Designing a minibinder against a Streptomyces barstar-domain protein

A tryptophan sits in one of the target's helices, its broad ring surrounded by a largely acidic site. The target is a barstar (barnase inhibitor) domain-containing protein from Streptomyces, and the binder is a helical miniprotein of 63 residues.

Target sequence: MSLDPQPLAPALEAAEAAGRTTVRLDLDGVRGKAELMRRCGDALRLPEWVGGNWDALADALRDLSWLPVPPGGGWLVAVTSWRGYADARPREWETLVEVLEEAVAFWRERGGGPELVVLLAEAGPSGPVAGAPPRTPRLKRRRG

Starting binder: DILYRILYKIFKKIYKKIYKIKFKKYLKKNGGKVDDAQRYRFRRKFRKKFMKIFRKIYKKITQ

Co-folded model of the target and the binder:
């Protein structure tokens, strides 16, 4: 199953009902791999020993032992505000999608344990984009 | 299952040795350099091939 964009709110509700620990990976303003890896590290609460590279991220996503999970649950990684990054760095975006899809498949193939679900949140639904009042629109040091 | 664990350990050692050889050849084909994404994709493909072989062998032995 490919990662098609889906509505965020229903997916969050389903994840809560399924006992999944929800991780918000917000890519607003991300324009390169270094910032992407920092955002991934923050969102996933990656240990300090995890390097900022694709192999390290993939390995971490196949572990997740440091994240809480209720019995019979799993994890949801909700990727938000990703279109800007996907447009700016399409090859990196493709790699990220591959890493996420592989991680989903890994947990599904183990069977009988926690599952990993990844959501690409739809851009521009009728609801708020960030869910909070707007801040600086470009992550530039322009306005306060 | 003790047999599964023994076979997996043996298979893992073989996997690591073959991976080193194959990755060095892959590097040579790409001018001695690959970026992080290329390394990830190579490692992923290699792992998948080897796990298919391991699963077939394990299934045959435990059949």
């Amino acid at each position: 199953m490919s990662l098609d964009p889906q509505p965020l709110a229903p997916a969050l509700e389903a994840a809560e009902a399924a006992g999944r620990t929800t991780v918000r990976l917000d890519l607003d303003g991300v324009r390169g791999k270094a910032e992407l890896m920092r955002r991934c590290g923050d969102a996933l609460r990656l240990p300090e020993w995890v390097g900022g590279n694709w192999d390290a991220l993939a390995d971490a996503l196949r572990d997740l032992s440091w994240l809480p999970v209720p019995p019979g649950g799993g994890w949801l990684v909700a990727v938000t505000s990703w279109r800007g990054y996907a447009d700016a760095r399409p090859r990196e975006w493709e790699t990220l999608v591959e890493v996420l899809e592989e991680a989903v498949a890994f947990w599904r193939e183990r069977g009988g344990g926690p599952e990993l679900v990844v959501l690409l949140a739809e851009a521009g639904p009728s609801g708020p984009v960030a869910g909070a009042p707007p801040r600086t629109p470009r992550l530039k040091r322009r306005r306060g | 299952d003790i047999l599964y664990r023994i076979l997996y350990k043996i298979f893992k050692k073989i996997y690591k040795k073959i991976y080193k050889i194959k990755f060095k050849k892959y590097l040579k084909k790409n001018g001695g350099k690959v970026d992080d994404a290329q390394r990830y994709r190579f490692r992923r493909k290699f792992r998948k091939k080897f796990m298919k072989i391991f699963r077939k062998i394990y299934k045959k032995i435990t059949q």

All structures and binding changes here are computed, not measured. Each variant mutates the current lead, initially the starting binder, and is compared with it.

What does A37D do in the binder's second helix?

Prediction: It ranks better and becomes the current lead. Ala37 grazes target Trp54 and Thr95, and Asp37 only Trp54, which explains little. The gain may lie elsewhere, as binder Asp1 forms backbone hydrogen bonds with target Arg110 and Gly111, and binder Tyr4 meets target Glu109.

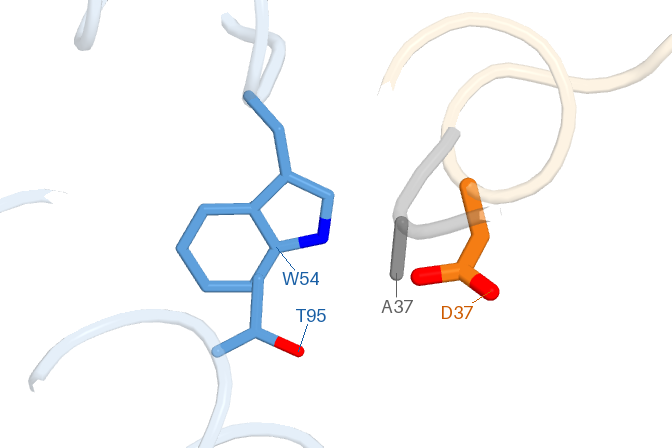
A37D near target Trp54 and Thr95, with the old side chain gray, the new one orange and target residues blue. In every panel, a dashed line is a polar contact in that particular model; a bond that most other predictions lack is treated as absent in the text.

How does R41M/R43K fare, also in the second helix?

Prediction: It scores far below the lead, with no reliable placement. Binder Arg41 hydrogen-bonds to target Thr95 and pairs with Glu98, while binder Arg43 forms salt bridges to target Asp55 and Asp59. Methionine drops a charge and lysine offers fewer hydrogen bonds, so either could be responsible.

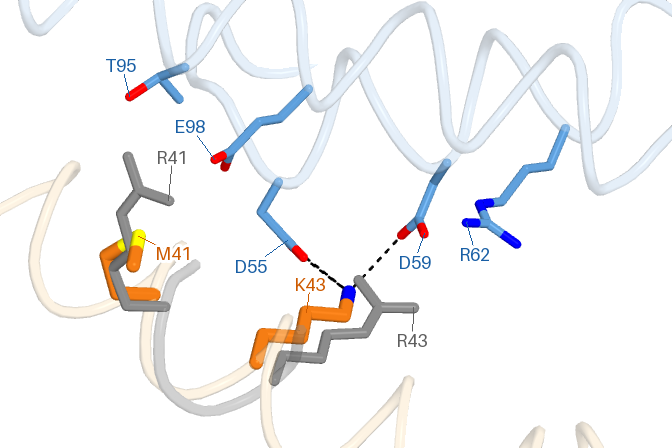
R41M/R43K with target Asp55, Asp59, Arg62, Thr95 and Glu98.

What about R5D/R47F, one mutation in each helix?

Prediction: The model finds it more likely to bind, and both mutations carry forward. Binder Arg5 and Arg47 sit near like charges, target Arg110 and Arg62 respectively. Asp5 now forms a salt bridge with Arg110, while Phe47 gives up a bridge to target Glu102 and lies against Arg62 and Phe106. Relief of repulsion plausibly helps. Binder Arg39 also gains a bridge to target Asp55, though the new Asp1 and Tyr4 contacts go.

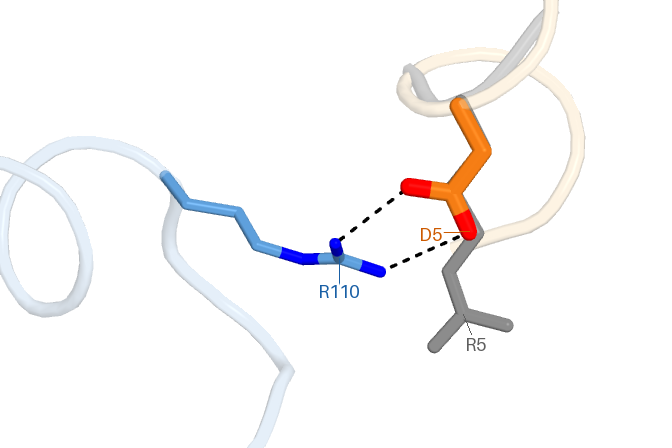
R5D beside target Arg110, with the old binder laid onto the new pose.

Where does D36N/R39Y rank?

Prediction: Far worse, and the model cannot place it confidently. In the lead, binder Asp36 pairs with target Lys33, rests against Asn53 and Trp54, and hydrogen-bonds to the Trp54 backbone. Neutral replacements can supply neither that salt bridge nor the one from binder Arg39 to target Asp55.

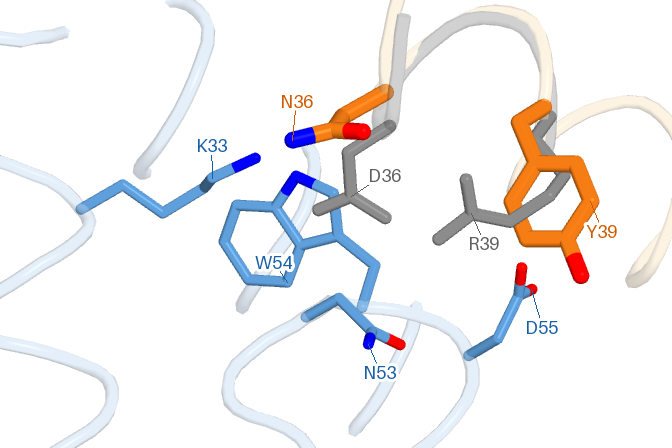
D36N/R39Y laid onto the earlier pose, with target Lys33, Asn53, Trp54 and Asp55.

What happens with D36A alone?

Prediction: It is far less likely to bind, by the model, and its pose is uncertain. Alanine's methyl group can neither pair with target Lys33 nor accept a hydrogen bond. The binder's aspartate appears valuable despite the like charge of nearby target Asp55.

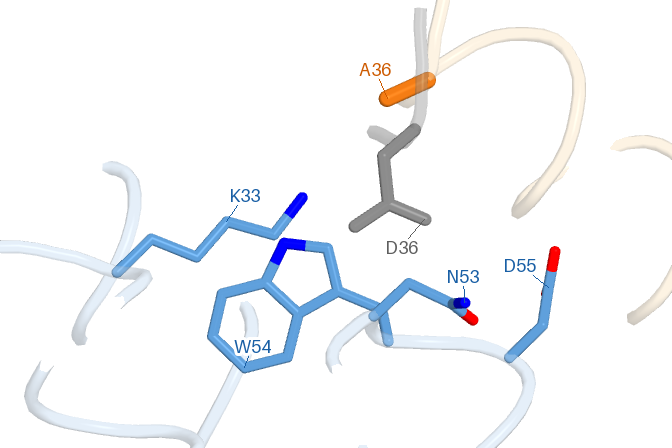
D36A with target Lys33, Asn53, Trp54 and Asp55.

How does D5L/R55M compare?

Prediction: It ranks worse. Binder Leu5 touches target Arg110 but cannot form aspartate's salt bridge. Binder Arg55 lies along target Glu109 and pairs with it, whereas Met55 only brushes it. Either lost pairing could account for the drop.

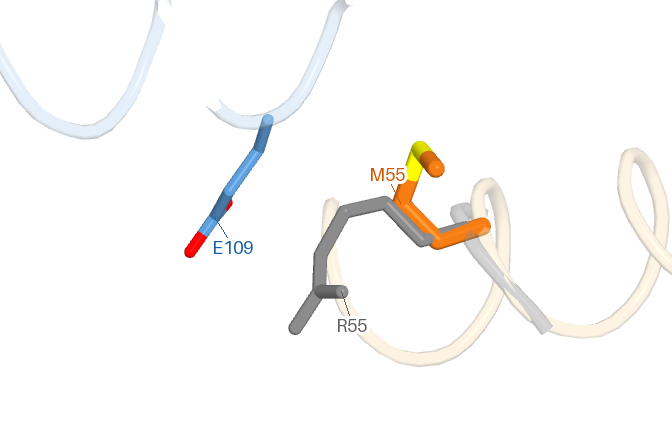
R55M beside target Glu109.

What follows from Y4F/R39L?

Prediction: It scores far below the lead. Binder Phe4 keeps tyrosine's contact with target Arg110 and adds Phe106, but binder Leu39 loses the bridge to target Asp55 and finds no steady partner. Binder Arg43 also lets go of target Asp59. Weaker charge pairing seems the likelier cause, despite a new bridge from binder Asp37 to target Arg91.

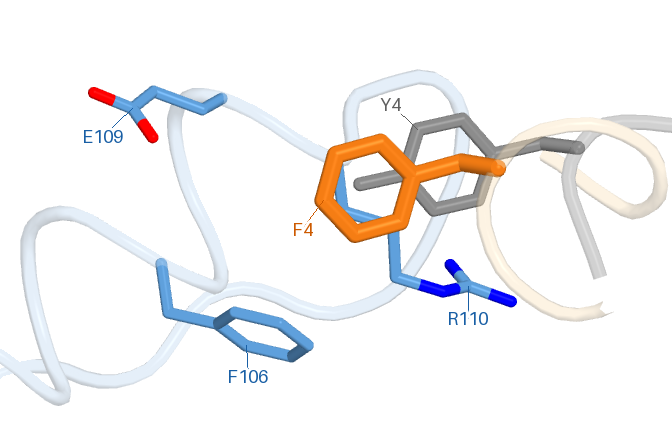
Y4F with target Phe106, Glu109 and Arg110.

What does Y40Q do, in the middle of the second helix?

Prediction: It ranks far worse, with no dependable pose. Binder Tyr40 nestles against target Trp54, Thr95 and Val99. Flexible, polar glutamine probably covers this largely nonpolar patch poorly compared with a flat ring.

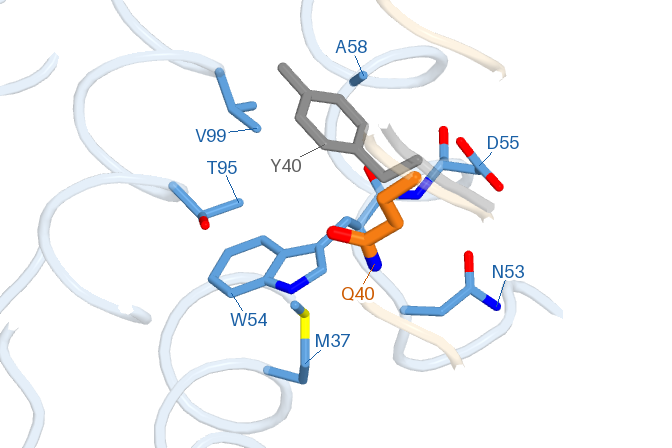
Y40Q laid onto the earlier pose, with target Trp54, Ala58, Thr95 and Val99.

How does the charge reversal R41E fare?

Prediction: The model rates it far less likely to bind. Binder Arg41 bonds with target Thr95 and Glu98, whereas Glu41 loses both links and sets a negative charge beside Glu98. Attraction likely turns into repulsion, and the bridge from binder Arg39 to target Asp55 also disappears.

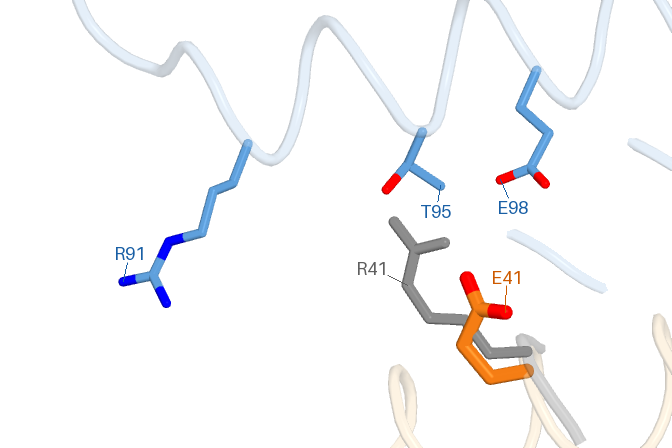
R41E with target Arg91, Thr95 and Glu98.

Where does Y4F/R55Q land?

Prediction: It scores below the lead. Binder Phe4 rests on target Arg110 as tyrosine does, while binder Gln55 gives up the salt bridge and only skims target Glu109 and Arg110. The contacts point to position 55, although the missing tyrosine hydroxyl could also matter.

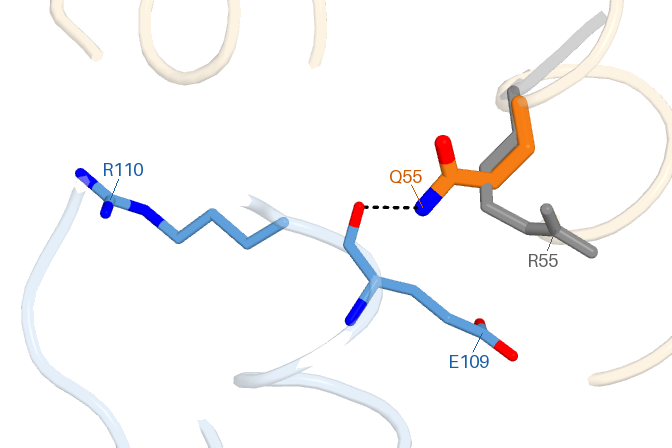
R55Q with target Glu109 and Arg110.

What about K22E/F47R?

Prediction: It ranks worse. Binder position 22 has no lasting target contact with either side chain. Binder Arg47 regains its bridge to target Glu102, but loses Phe106 and again crowds the positive Arg62. This suggests that a neutral ring suits the spot better than another charge.

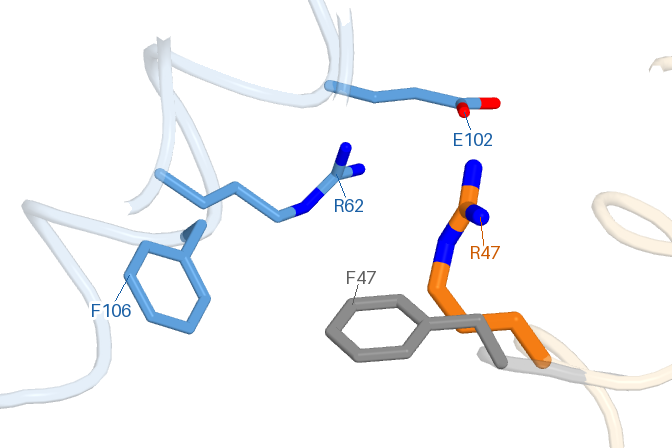
F47R with target Arg62, Glu102 and Phe106.

How does D37S/R39Y compare?

Prediction: It is far less likely to bind, by the model. Binder Ser37, like aspartate, hardly reaches the target. Binder Tyr39 leans on target Asp55 but cannot replace arginine's salt bridge, making it the more obvious suspect, though neither mutation is isolated.

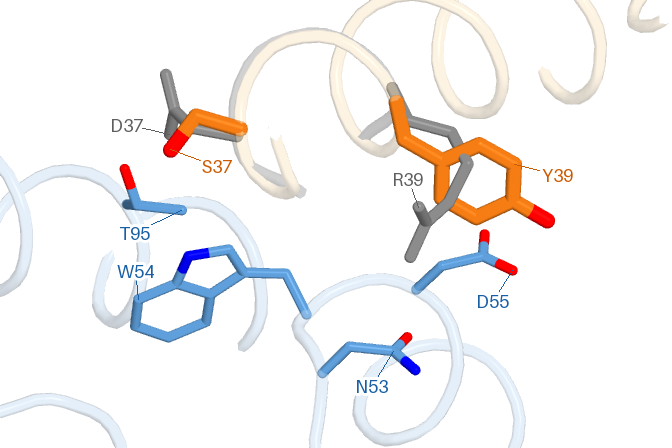
D37S/R39Y with target Asn53, Trp54, Asp55 and Thr95.

What happens when Y40L/F47I trades rings for branched side chains?

Prediction: It scores far below the lead and cannot be placed reliably. The binder's rings cover target Trp54, Thr95 and Val99 from position 40, and Arg62 and Phe106 from position 47. The replacements are hydrophobic too, so size or shape may matter at one or both.

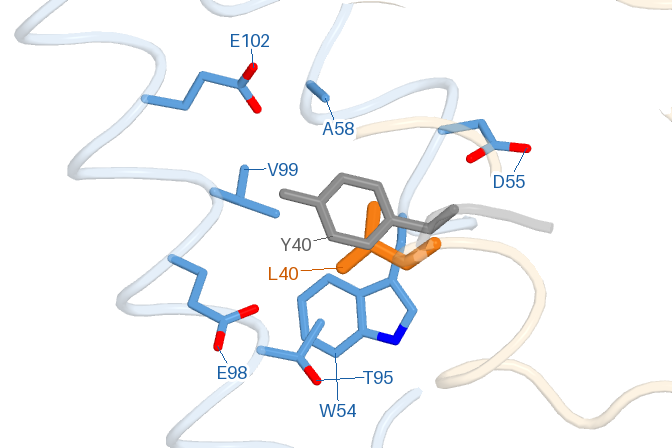
Y40L with target Trp54, Ala58, Thr95 and Val99.

What does D36Y do?

Prediction: It ranks far worse, leaving the pose unresolved. Tyrosine has no charge to offer target Lys33 and may be too bulky beside Asn53 and Trp54. With similar, smaller and larger neutral residues all faring poorly, the binder probably needs the carboxylate itself.

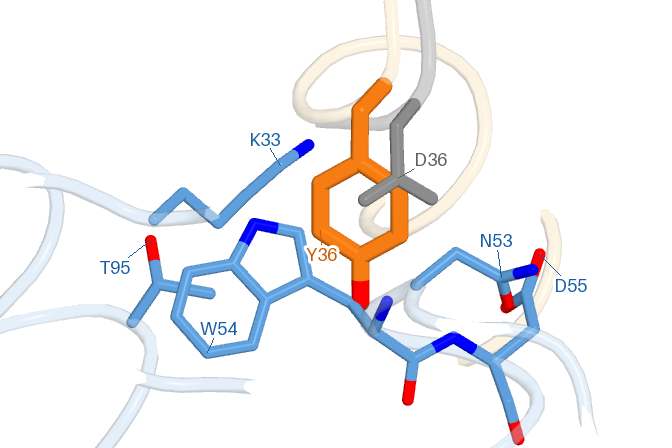
D36Y laid onto the earlier pose, with target Lys33, Asn53, Trp54 and Asp55.

How does R55Y fare, toward the end of the second helix?

Prediction: It scores above the current lead and replaces it. The salt bridge to target Glu109 goes, yet binder Tyr55 lies across Glu109 and Arg110 and hydrogen-bonds to the Arg110 backbone. A ring tipped with a hydroxyl apparently repays the lost charge, as the light contacts of methionine and glutamine may not.

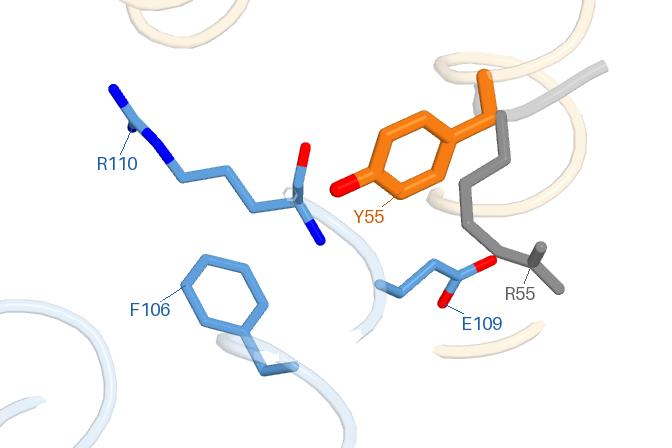
R55Y with target Phe106, Glu109 and Arg110.

Where does Y4F/Y55I rank?

Prediction: Far worse. Binder Phe4 adds contact with target Phe106, but binder Ile55 retains only target Glu109, losing Arg110 and its backbone hydrogen bond. Farther away, binder Asp36 releases target Trp54 and binder Lys48 loses its bridge to target Glu102, suggesting a wider loosening.

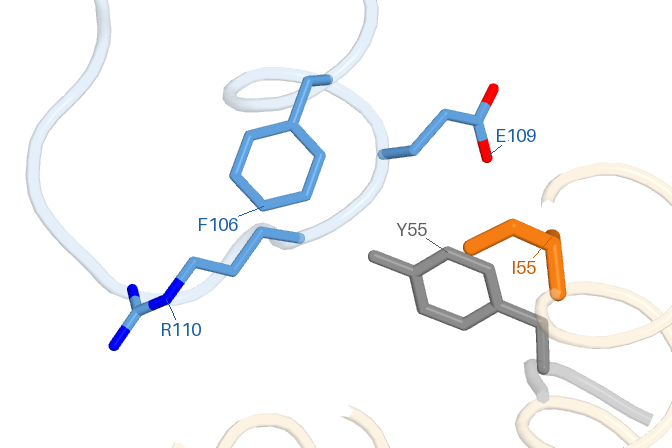
Y55I with target Phe106, Glu109 and Arg110.

What follows from R39E/R44K?

Prediction: The model finds it far less likely to bind and settles on no trustworthy pose. Binder Glu39 would put an acid where arginine pairs with target Asp55. That looks more disruptive than swapping binder Arg44, which rests on target Glu102, for lysine, but the effects are not separated.

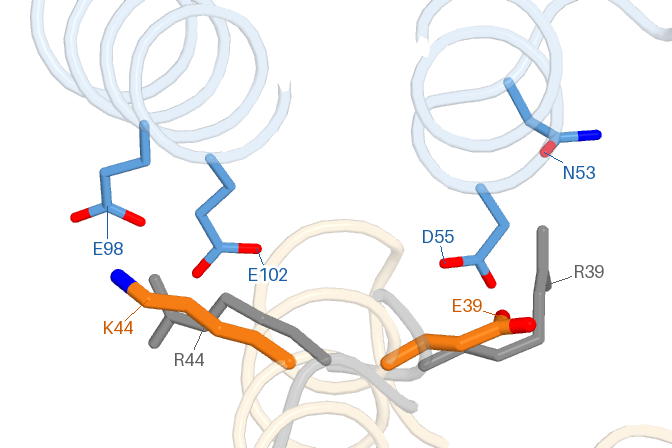
R39E/R44K with target Asn53, Asp55, Glu98 and Glu102.

How does D37L/Y40L compare?

Prediction: It scores far below the lead. Binder Asp37 hydrogen-bonds to target Thr95 in this lead, whereas Leu37 simply presses against Glu94 and Thr95. Binder Leu40 keeps target Trp54 and Val99 but loses Thr95. Binder Asp36 also loses its hydrogen bond to the target Trp54 backbone, so the leucines may unsettle this region.

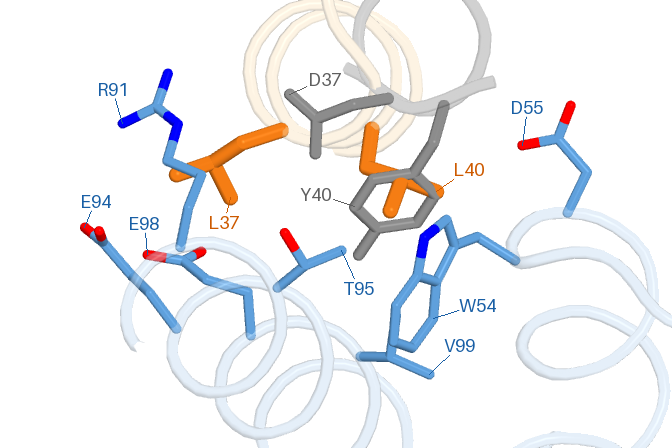
D37L/Y40L with target Trp54, Glu94, Thr95 and Val99.

What does D37T/R44L do?

Prediction: It ranks better and becomes the current lead. Binder Thr37 hydrogen-bonds to target Trp54 in place of Thr95. Binder Leu44 keeps arginine's contact with target Glu102 and adds Glu98, which binder Tyr40 now reaches too. Leucine plausibly fits along the glutamates' carbon chains, but either mutation could supply the gain.

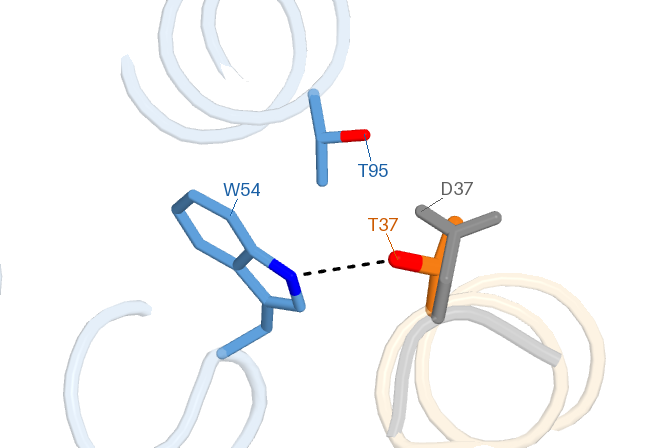
D37T with target Trp54 and Thr95.

That variant is the best overall. It carries R5D/A37T/R44L/R47F/R55Y, ranks far better than the start, and has a confidently predicted interface.

Final binder: DILYDILYKIFKKIYKKIYKIKFKKYLKKNGGKVDDTQRYRFRLKFFKKFMKIFYKIYKKITQ

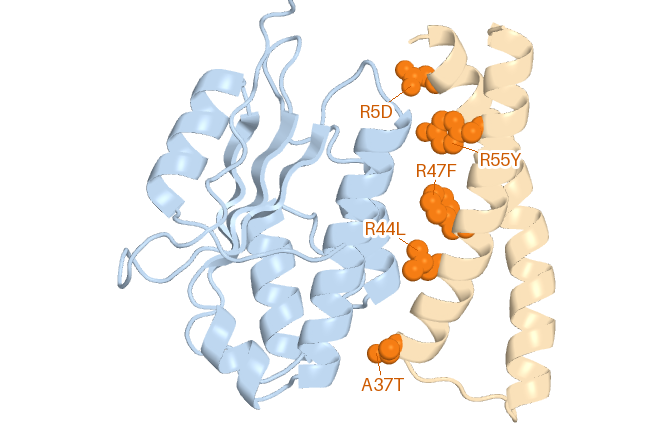
The final complex, with the target pale blue, the binder pale orange and side chains that differ from the start as orange spheres.

What does this target want from a binder? Around target Trp54, the predictions favor binder Asp36 paired with target Lys33, Tyr40 covering the nonpolar patch, and a small hydrogen-bonding residue such as Thr37. They favor arginines at binder positions 39, 41 and 43, facing target Asp55, Glu98 and Asp59, with the clearest evidence at 41. Binder Lys48 pairs with target Glu102, though it is never varied.

Further along, the favored binder has leucine at 44, a neutral ring at 47 against target Arg62 and Phe106, and Asp5 and Tyr55 meeting target Arg110. The predictions argue against removing binder Asp36, replacing the rings at 40, 47 or 55, or turning the arginines into acids. They also suggest avoiding positive charge at binder positions 5 and 47, where this acidic site presents arginines of its own.